Designing a minibinder against an ImmA/IrrE family metallo-endopeptidase

The target is a bacterial ImmA/IrrE family metallo-endopeptidase.

Target sequence: MKEYKSINIAAECIAERAYKDTNDELPSILSLIKWTEKNFNTKIRIAFGNLCGSGLVHSDPDTGGYKIWIKNSEPDFRQRFTLCHEIAHVVRNRGLRYGLYTGDIYSSWGEERFCHRFAAAFLMPKELFYYKWNVIRDSNIPFKKARLAKFFNVSGSTVDIRAKELKLI

Starting minibinder: MSREEKLERAKRIIGVKGDEYEVEIITDSQMERALEFLAKTSPIARRILRLYREGKLSIEEAIQLLVDNGFPKMH

The two are predicted to dock like this:
């Protein structure tokens, strides 16, 4: 497996690989699940319901893999992001076992940085985001951020964060 | 919202068509089993399980407290 020297590089590269390997026009969470299970030789089960927090993941004693829990009282776009974030914890955990990356990803705050960046990069793949950004930037249409958020099915603040991550603003 | 409506929403969010992937609705029994499993190897989880069984925590509170105290942080 490839060794990465930074959290941001690892999250971007692995998310890009997942998106490209699934060969979807738009990112698919089901495809990410299946890719993760295959690429890291594990199983992921997902349950939705009432939680105090937005989501969590833990070892699944029934399968030897992982169980992800998602708070279903939040908007669909929030649940989508949380799903990808929780899957990113699986990617990080399995990647550490296989020596996938080193550096500050081992720190407590480094894990959450990885997971947030992975989720954003998977849901808003770099090349597709550049394409849509440029099309909308060159138009005279109103509500540009809201249109991007709708296209990617994410929040407007998440679009802003992604644009900053990609140095477009 | 009915159980069937909750499952259909969850399937839409994941992108499941038909039966290609099983999606579940969280039950108290599932949360209890997760806590009991972790308590076998974690002193923190064992203390939380005791509080839950004594009626001092709801199962949702117990799971959140576990996350806050050593299980990997989730949103």
């Amino acid at each position: 497996m490839k060794e990465y020297k930074s959290i941001n590089i690892a999250a971007e590269c692995i998310a890009e690989r997942a998106y490209k390997d699934t060969n979807d026009e738009l990112p698919s969470i089901l495809s990410l699940i299946k890719w993760t299970e295959k690429n890291f030789n594990t199983k992921i089960r997902i349950a939705f319901g009432n939680l105090c927090g937005s989501g969590l993941v833990h070892s699944d004693p029934d399968t030897g893999g992982y169980k992800i829990w998602i708070k279903n009282s939040e908007p669909d776009f929030r649940q989508r992001f949380t799903l990808c974030h929780e899957i990113a914890h699986v990617v990080r955990n399995r990647g550490l076992r296989y020596g996938l990356y080193t550096g500050d990803i081992y720190s407590s705050w480094g894990e959450e940085r990885f997971c947030h960046r992975f989720a954003a990069a998977f849901l808003m793949p770099k090349e597709l985001f550049y394409y849509k950004w440029n099309v909308i930037r060159d138009s005279n249409i109103p509500f540009k951020k809201a249109r991007l958020a709708k296209f990617f099915n994410v929040s407007g603040s998440t679009v802003d964060i992604r644009a900053k991550e990609l140095k477009l603003i | 919202m009915s159980r069937e409506e909750k499952l259909e929403r969850a399937k839409r969010i994941i992108g499941v068509k038909g039966d290609e992937y099983e999606v579940e609705i969280i039950t108290d029994s599932q949360m209890e089993r997760a806590l009991e499993f972790l308590a076998k190897t974690s002193p923190i989880a064992r203390r939380i399980l005791r509080l839950y069984r004594e009626g001092k925590l709801s199962i949702e509170e117990a799971i959140q407290l576990l996350v806050d105290n050593g299980f990997p942080k989730m949103h």

All structures and binding effects here are computational predictions, with no experimental measurements behind them.

Variant 1, R9K+I13V+Q30D, is predicted to be neutral relative to the starting design, which remains the parent. In the binder's first helix, lysine keeps arginine's salt bridge to target D76, while the shorter V13 holds target D76, Q79 and R80 but misses F48. In the second helix, D30 gives up glutamine's contact with target W69.

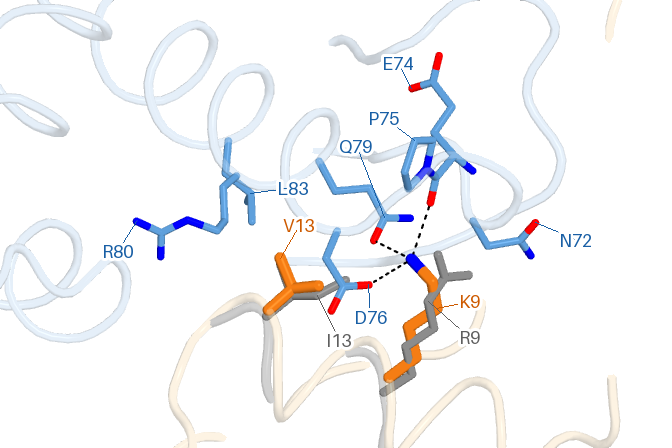
I13V and R9K near target D76, Q79 and R80, with old side chains gray, new ones orange and target residues blue. The close-ups each come from a single predicted structure, whose polar contacts are dashed; only those that persist from model to model count as bonds in the text.

Variant 2, Y21I+F37H+M74I, performs about as well as the parent in silico and is not adopted. Binder loop residue I21 still touches target L30 and I33 but lacks tyrosine's hydrogen bond to the I44 backbone. Binder H37 leaves target P61, while I74 adds target Y66 and N93, so gains and losses may cancel.

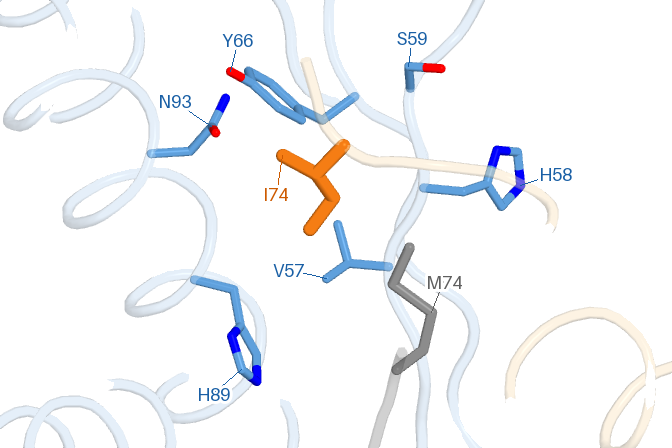
M74I near target V57, Y66, H89 and N93, with the old binder overlaid on the new pose.

Variant 3, V16F+E24K+Q64M, is predicted to be strongly deleterious. No reliable binding arrangement emerges, so the new contacts cannot explain why. Binder E24, in the first strand, forms salt bridges with target R45 and K67 in the parent, making repulsion of the lysine one plausible cause.

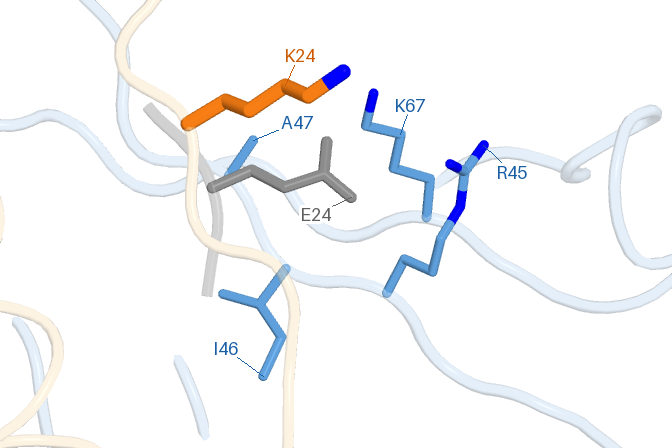
E24K beside target R45, I46, A47 and K67.

Variant 4, Q30L+M31E+F37L, is predicted to boost binding greatly and becomes the parent. All three substitutions lie in the second helix. Where glutamine touched only target W69, leucine spreads across F48, G49, N50, L51 and W69, with a backbone hydrogen bond to N50. Binder E31 trades target W69 for L51 and a hydrogen bond to the C52 backbone, and binder L37 adds target H58 and K67 to P61. Broader nonpolar packing probably helps, though no substitution can be credited alone.

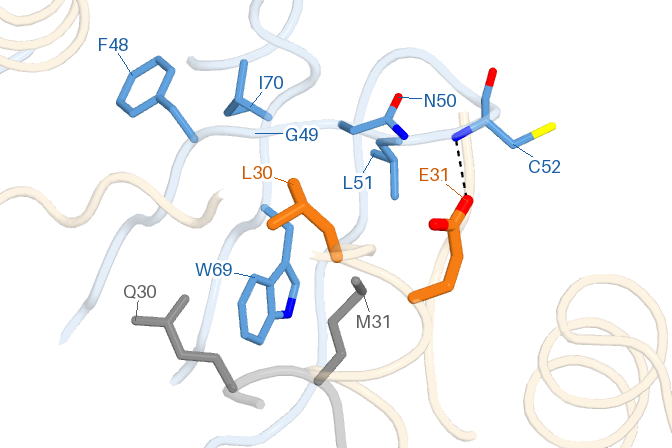
Q30L and M31E near target F48, N50, L51, C52 and W69, with the old binder overlaid on the new pose.

In variant 5, A34V+L37R+M74V, the modelled interface deteriorates sharply. Binder R37 forms a salt bridge with target D62, but loses leucine's packing and brings positive charge near target R45 and K67. Binder V34 adds target L56 to W69, while V74 only grazes L56, which methionine rested on. The new salt bridge apparently cannot offset these costs.

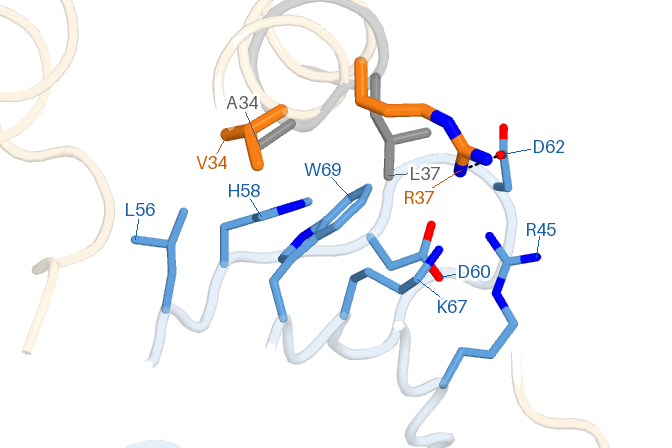
L37R and A34V among target R45, L56, D62, K67 and W69.

Variant 6, I14V+E31K+H75N, underperforms the parent in silico. The shorter V14 no longer reaches target I46, and binder K31 trades target L51 and C52 for N50 and W69. At the binder's C-terminus, H75 was hydrogen-bonded to the backbone of target S54 and G55 and to H85, E86, H89 and E112; asparagine holds none of these steadily.

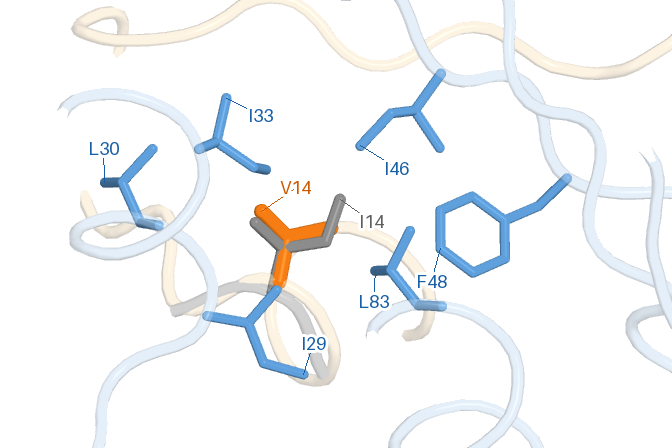
I14V among target L30, I33, I46 and F48.

For variant 7, V23M+E24V+H75L, the predicted effect is strongly negative. Binder M23 merely brushes target F48, where valine packed. Binder V24 keeps the backbone pairing with target I46 and F48 but cannot form the K67 salt bridge. Leucine 75 abandons the histidine's polar site for target V57, H58, Y66 and N93, suggesting that nonpolar contact is a poor replacement for those hydrogen bonds.

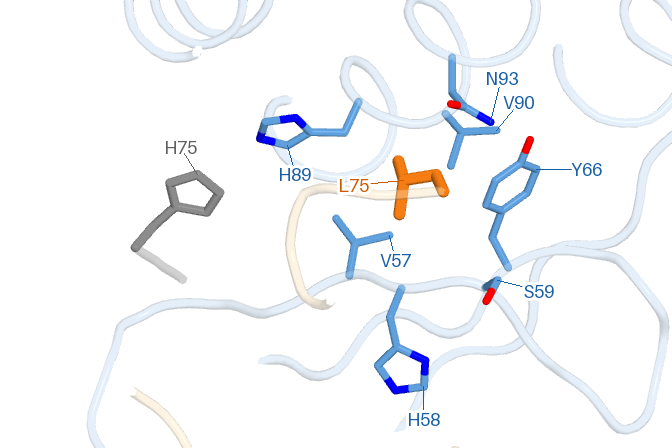
H75L near target V57, H58, Y66, H89 and N93, with the old binder overlaid on the new pose.

Variant 8, R9E+V23A+A34L, is predicted to diminish binding severely. Reversing the charge at binder position 9 removes the salt bridge to target D76 and the hydrogen bonds to the N72 and E74 backbone. Binder A23 still touches target F48. The bulkier L34 adds target L56 and H58, but binder L30 and E31 lose contacts, perhaps because their helix is displaced.

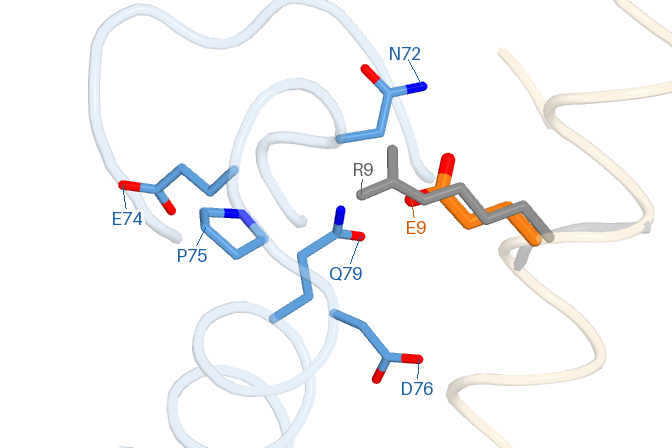
R9E facing target N72, E74, D76 and Q79.

Variant 9, Y21W+I26M+L37Y, underperforms in silico by a wide margin. Binder W21 keeps target L30 and I33 but loses I46 and the hydrogen bond to I44. Binder M26 preserves the backbone pairing with target F48, while Y37 exchanges target H58 and K67 for W69. The larger rings may fit less well, though the contact changes are modest for so large an effect.

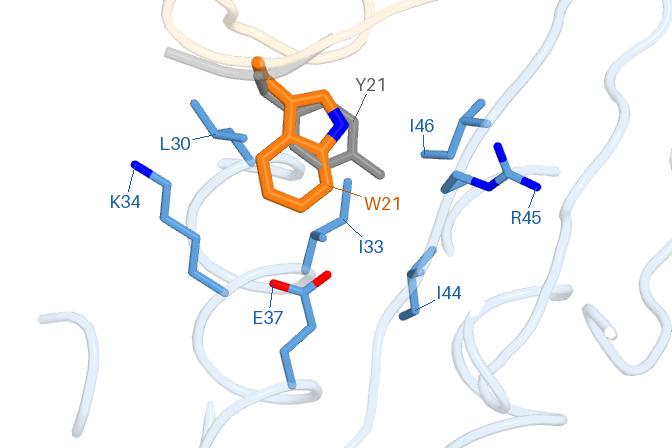
Y21W beside target L30, I33, I44 and I46.

Variant 10, A34I+L37A+H75N, is predicted to be highly deleterious. Binder I34 adds target L56, but A37 is too short to do more than skim target H58 and P61. Of the histidine's contacts, binder N75 retains only the backbone bond to target S54. Both the second helix and the C-terminus appear less well anchored.

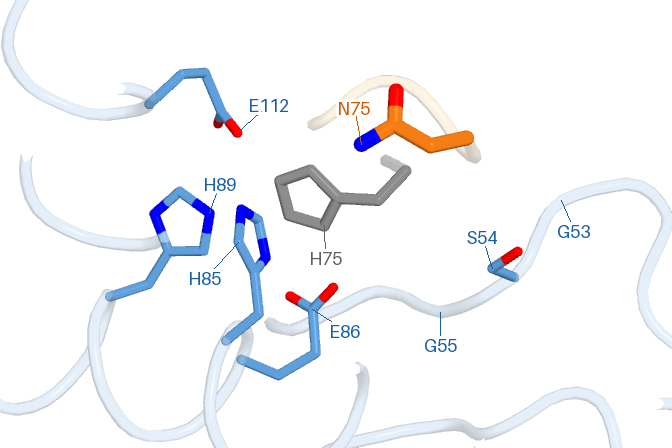
H75N near target S54, G55, H85, E86 and H89.

With variant 11, Y21N+E22A+L30A, the modelled interface deteriorates greatly. The small, polar N21 loses tyrosine's hold on target L30, I33 and I46. Binder A30 keeps target L51, W69 and the N50 backbone bond but no longer covers F48 or G49. Binder A22 gains a backbone bond to target I46, which seems too little to repay the lost hydrophobic contact.

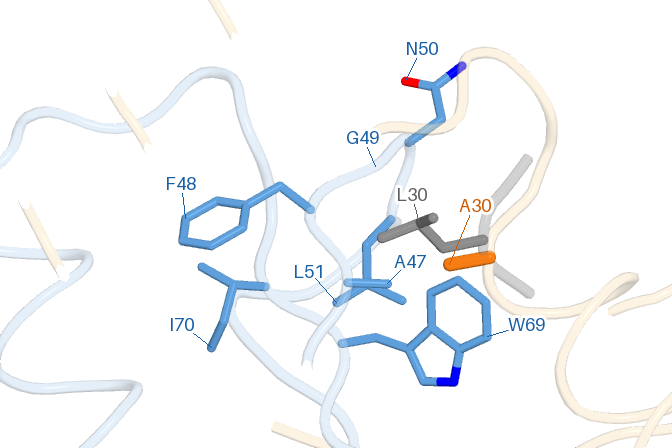
L30A over target F48, G49, N50, L51 and W69.

The predicted effect of variant 12, A10E+V16A+E31R, is strongly negative, and the complex cannot be modelled with confidence. In the parent, binder A10 rests on target F48, V16 on target L30 and E31 on target L51. A charge against F48 could be costly, but the cause remains unresolved.

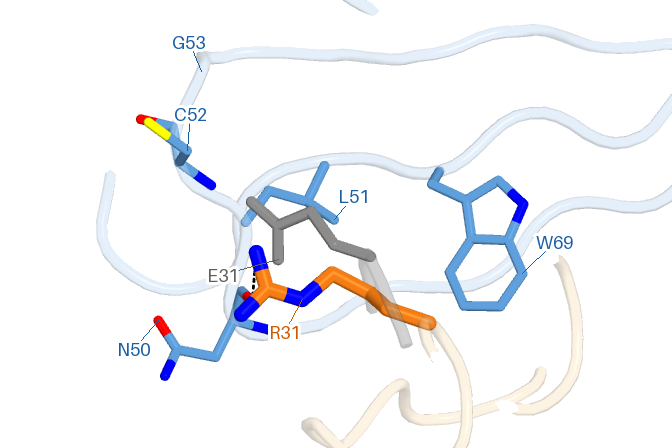
E31R near target N50, L51, C52 and W69.

Variant 13, T41S+P72A+H75S, is predicted to be beneficial and becomes the parent. Binder S41 still touches target P61, while A72 loosens proline's contact with target L56. Serine 75 keeps the backbone pairing with target S54 and G55 and hydrogen bonds to H85 and E86, though not to H89 or E112. Binder K73 now packs against target E111. A compact hydroxyl may suit this polar site, but its contribution is not isolated.

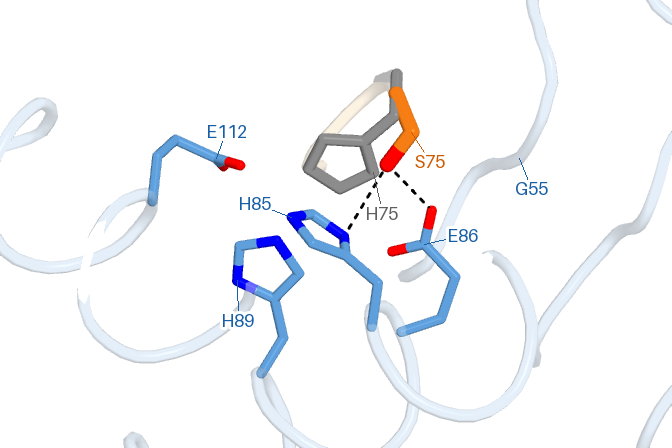
H75S near target G55, H85, E86, H89 and E112.

Variant 14, K6I+I13F+I14M, is predicted to diminish binding. In the first helix, I6 settles against target N72, which lysine only brushed, and F13 adds target F48 and a hydrogen bond with R80. Binder M14 trades packing on target L30 and I46 for I29 and L83. These mostly added contacts do not readily explain the decline.

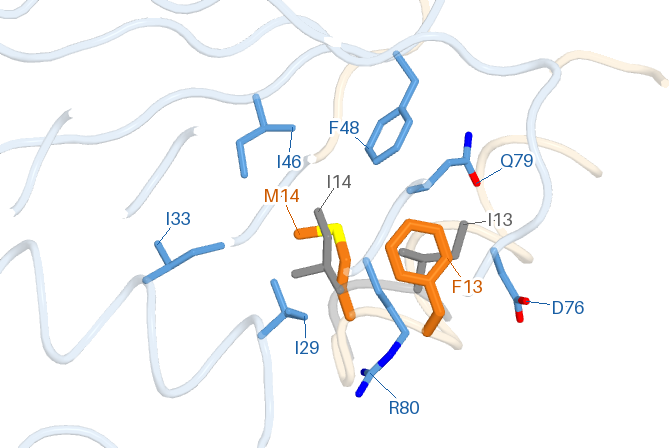
I14M and I13F among target I29, I46, F48, D76 and R80.

Variant 15, A10L+Y21L+L37Y, underperforms heavily in silico. Binder L10 touches target F48 as alanine did, while L21 loses target I46 and the hydrogen bond to I44. Binder Y37 gains hydrogen bonds to target R45, D60 and D62. Meanwhile binder R9, I13 and V16 each shed a contact, so the added bulk at position 10 may disturb the first helix.

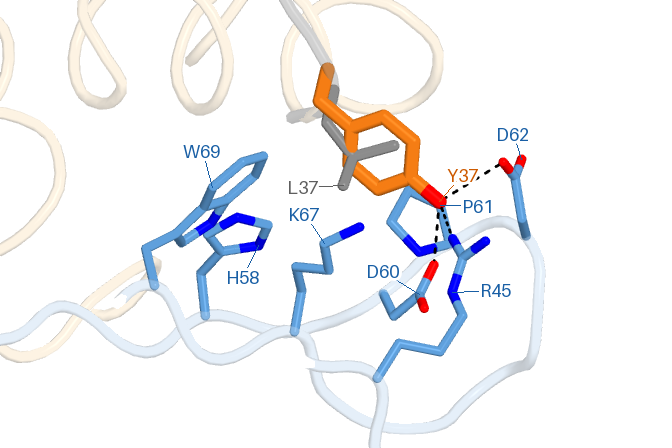
L37Y among target R45, H58, D60, P61 and D62.

Variant 16, I14V+L30Y+S75N, is predicted to be very deleterious. Binder V14 again falls short of target I46. Binder Y30 reaches target I70 but loses F48 and the N50 backbone bond, suggesting that the ring sits less well than leucine. Binder N75 keeps serine's hydrogen bonds, so its contacts reveal no obvious penalty.

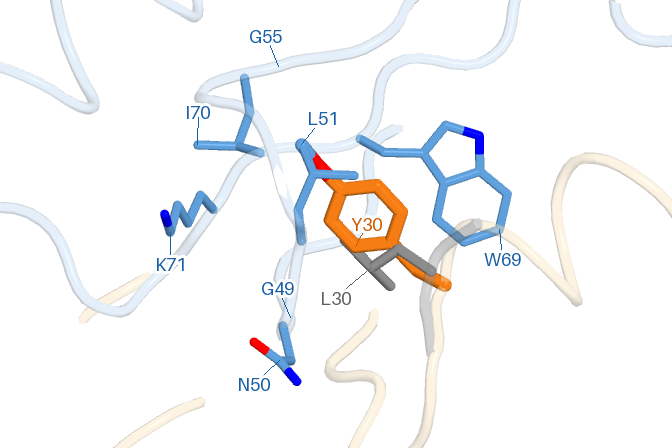
L30Y near target N50, L51, W69 and I70.

In variant 17, R9W+I13Y+I14V, the modelled interface deteriorates drastically. None of these first-helix residues keeps a stable contact, so the salt bridge to target D76 and the packing on target L30, I46, F48 and R80 disappear from these positions. Losing the charge while adding two large rings plausibly dislodges the helix.

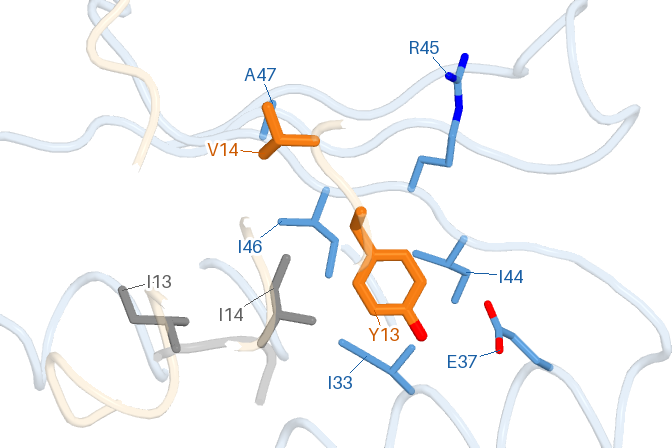
I13Y and I14V with target I33, E37, I44 and I46, the old binder overlaid on the new pose.

For variant 18, R9L+Y21M+L37V, the predicted effect is negative. Binder L9 only grazes target D76 and cannot form a salt bridge. Binder M21 retains tyrosine's packing without its hydrogen bond to target I44, and V37 exchanges target K67 for W69. The lost polar contacts are a likely cost.

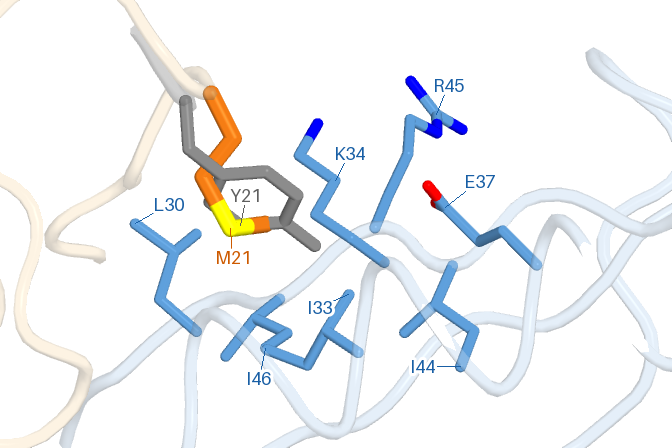
Y21M beside target L30, I33, I44 and I46.

The best design is variant 13, which carries Q30L+M31E+F37L+T41S+P72A+H75S. It greatly outperforms the starting design in silico, and its interface is predicted with confidence.

Final sequence: MSREEKLERAKRIIGVKGDEYEVEIITDSLEERALELLAKSSPIARRILRLYREGKLSIEEAIQLLVDNGFAKMS

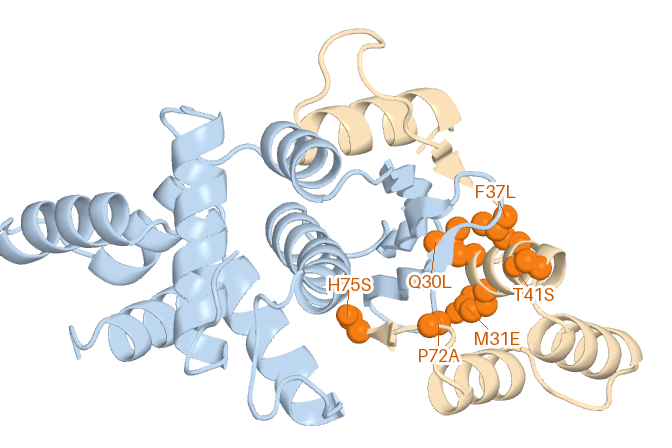
The final complex, with the target pale blue, the binder pale orange and the substituted side chains as orange spheres.

Because substitutions came in groups, preferences at single positions are inferences. In the binder's first helix, the predictions favor a positive charge at 9 facing target D76, alanine at 10 against target F48, and moderate aliphatic residues at 13 and 14, with isoleucine 14 bridging target L30, I46 and F48. Position 21 needs a hydrophobic side chain on target L30 and I33; tyrosine is retained, though isoleucine appears in a neutral variant. The first strand pairs with the backbone of target I46 and F48, with glutamate 24 facing target K67.

In the second helix, the predictions favor leucine 30 across target F48, L51 and W69, glutamate 31 by target L51 and C52, a small alanine at 34, and leucine 37 on target H58 and P61. At the C-terminus, they favor serine 75, paired with the backbone of target S54 and G55 and hydrogen-bonded to H85 and E86.

The predictions disfavor variants that remove the charge at 9 or 24, place positive charge at 31 or 37, enlarge 10 or 34, shorten 14, change the size of the leucines at 30 and 37, or put leucine or asparagine at 75. Extra contacts alone do not make a better modelled interface; side chains that fit while preserving the existing anchors appear to matter more.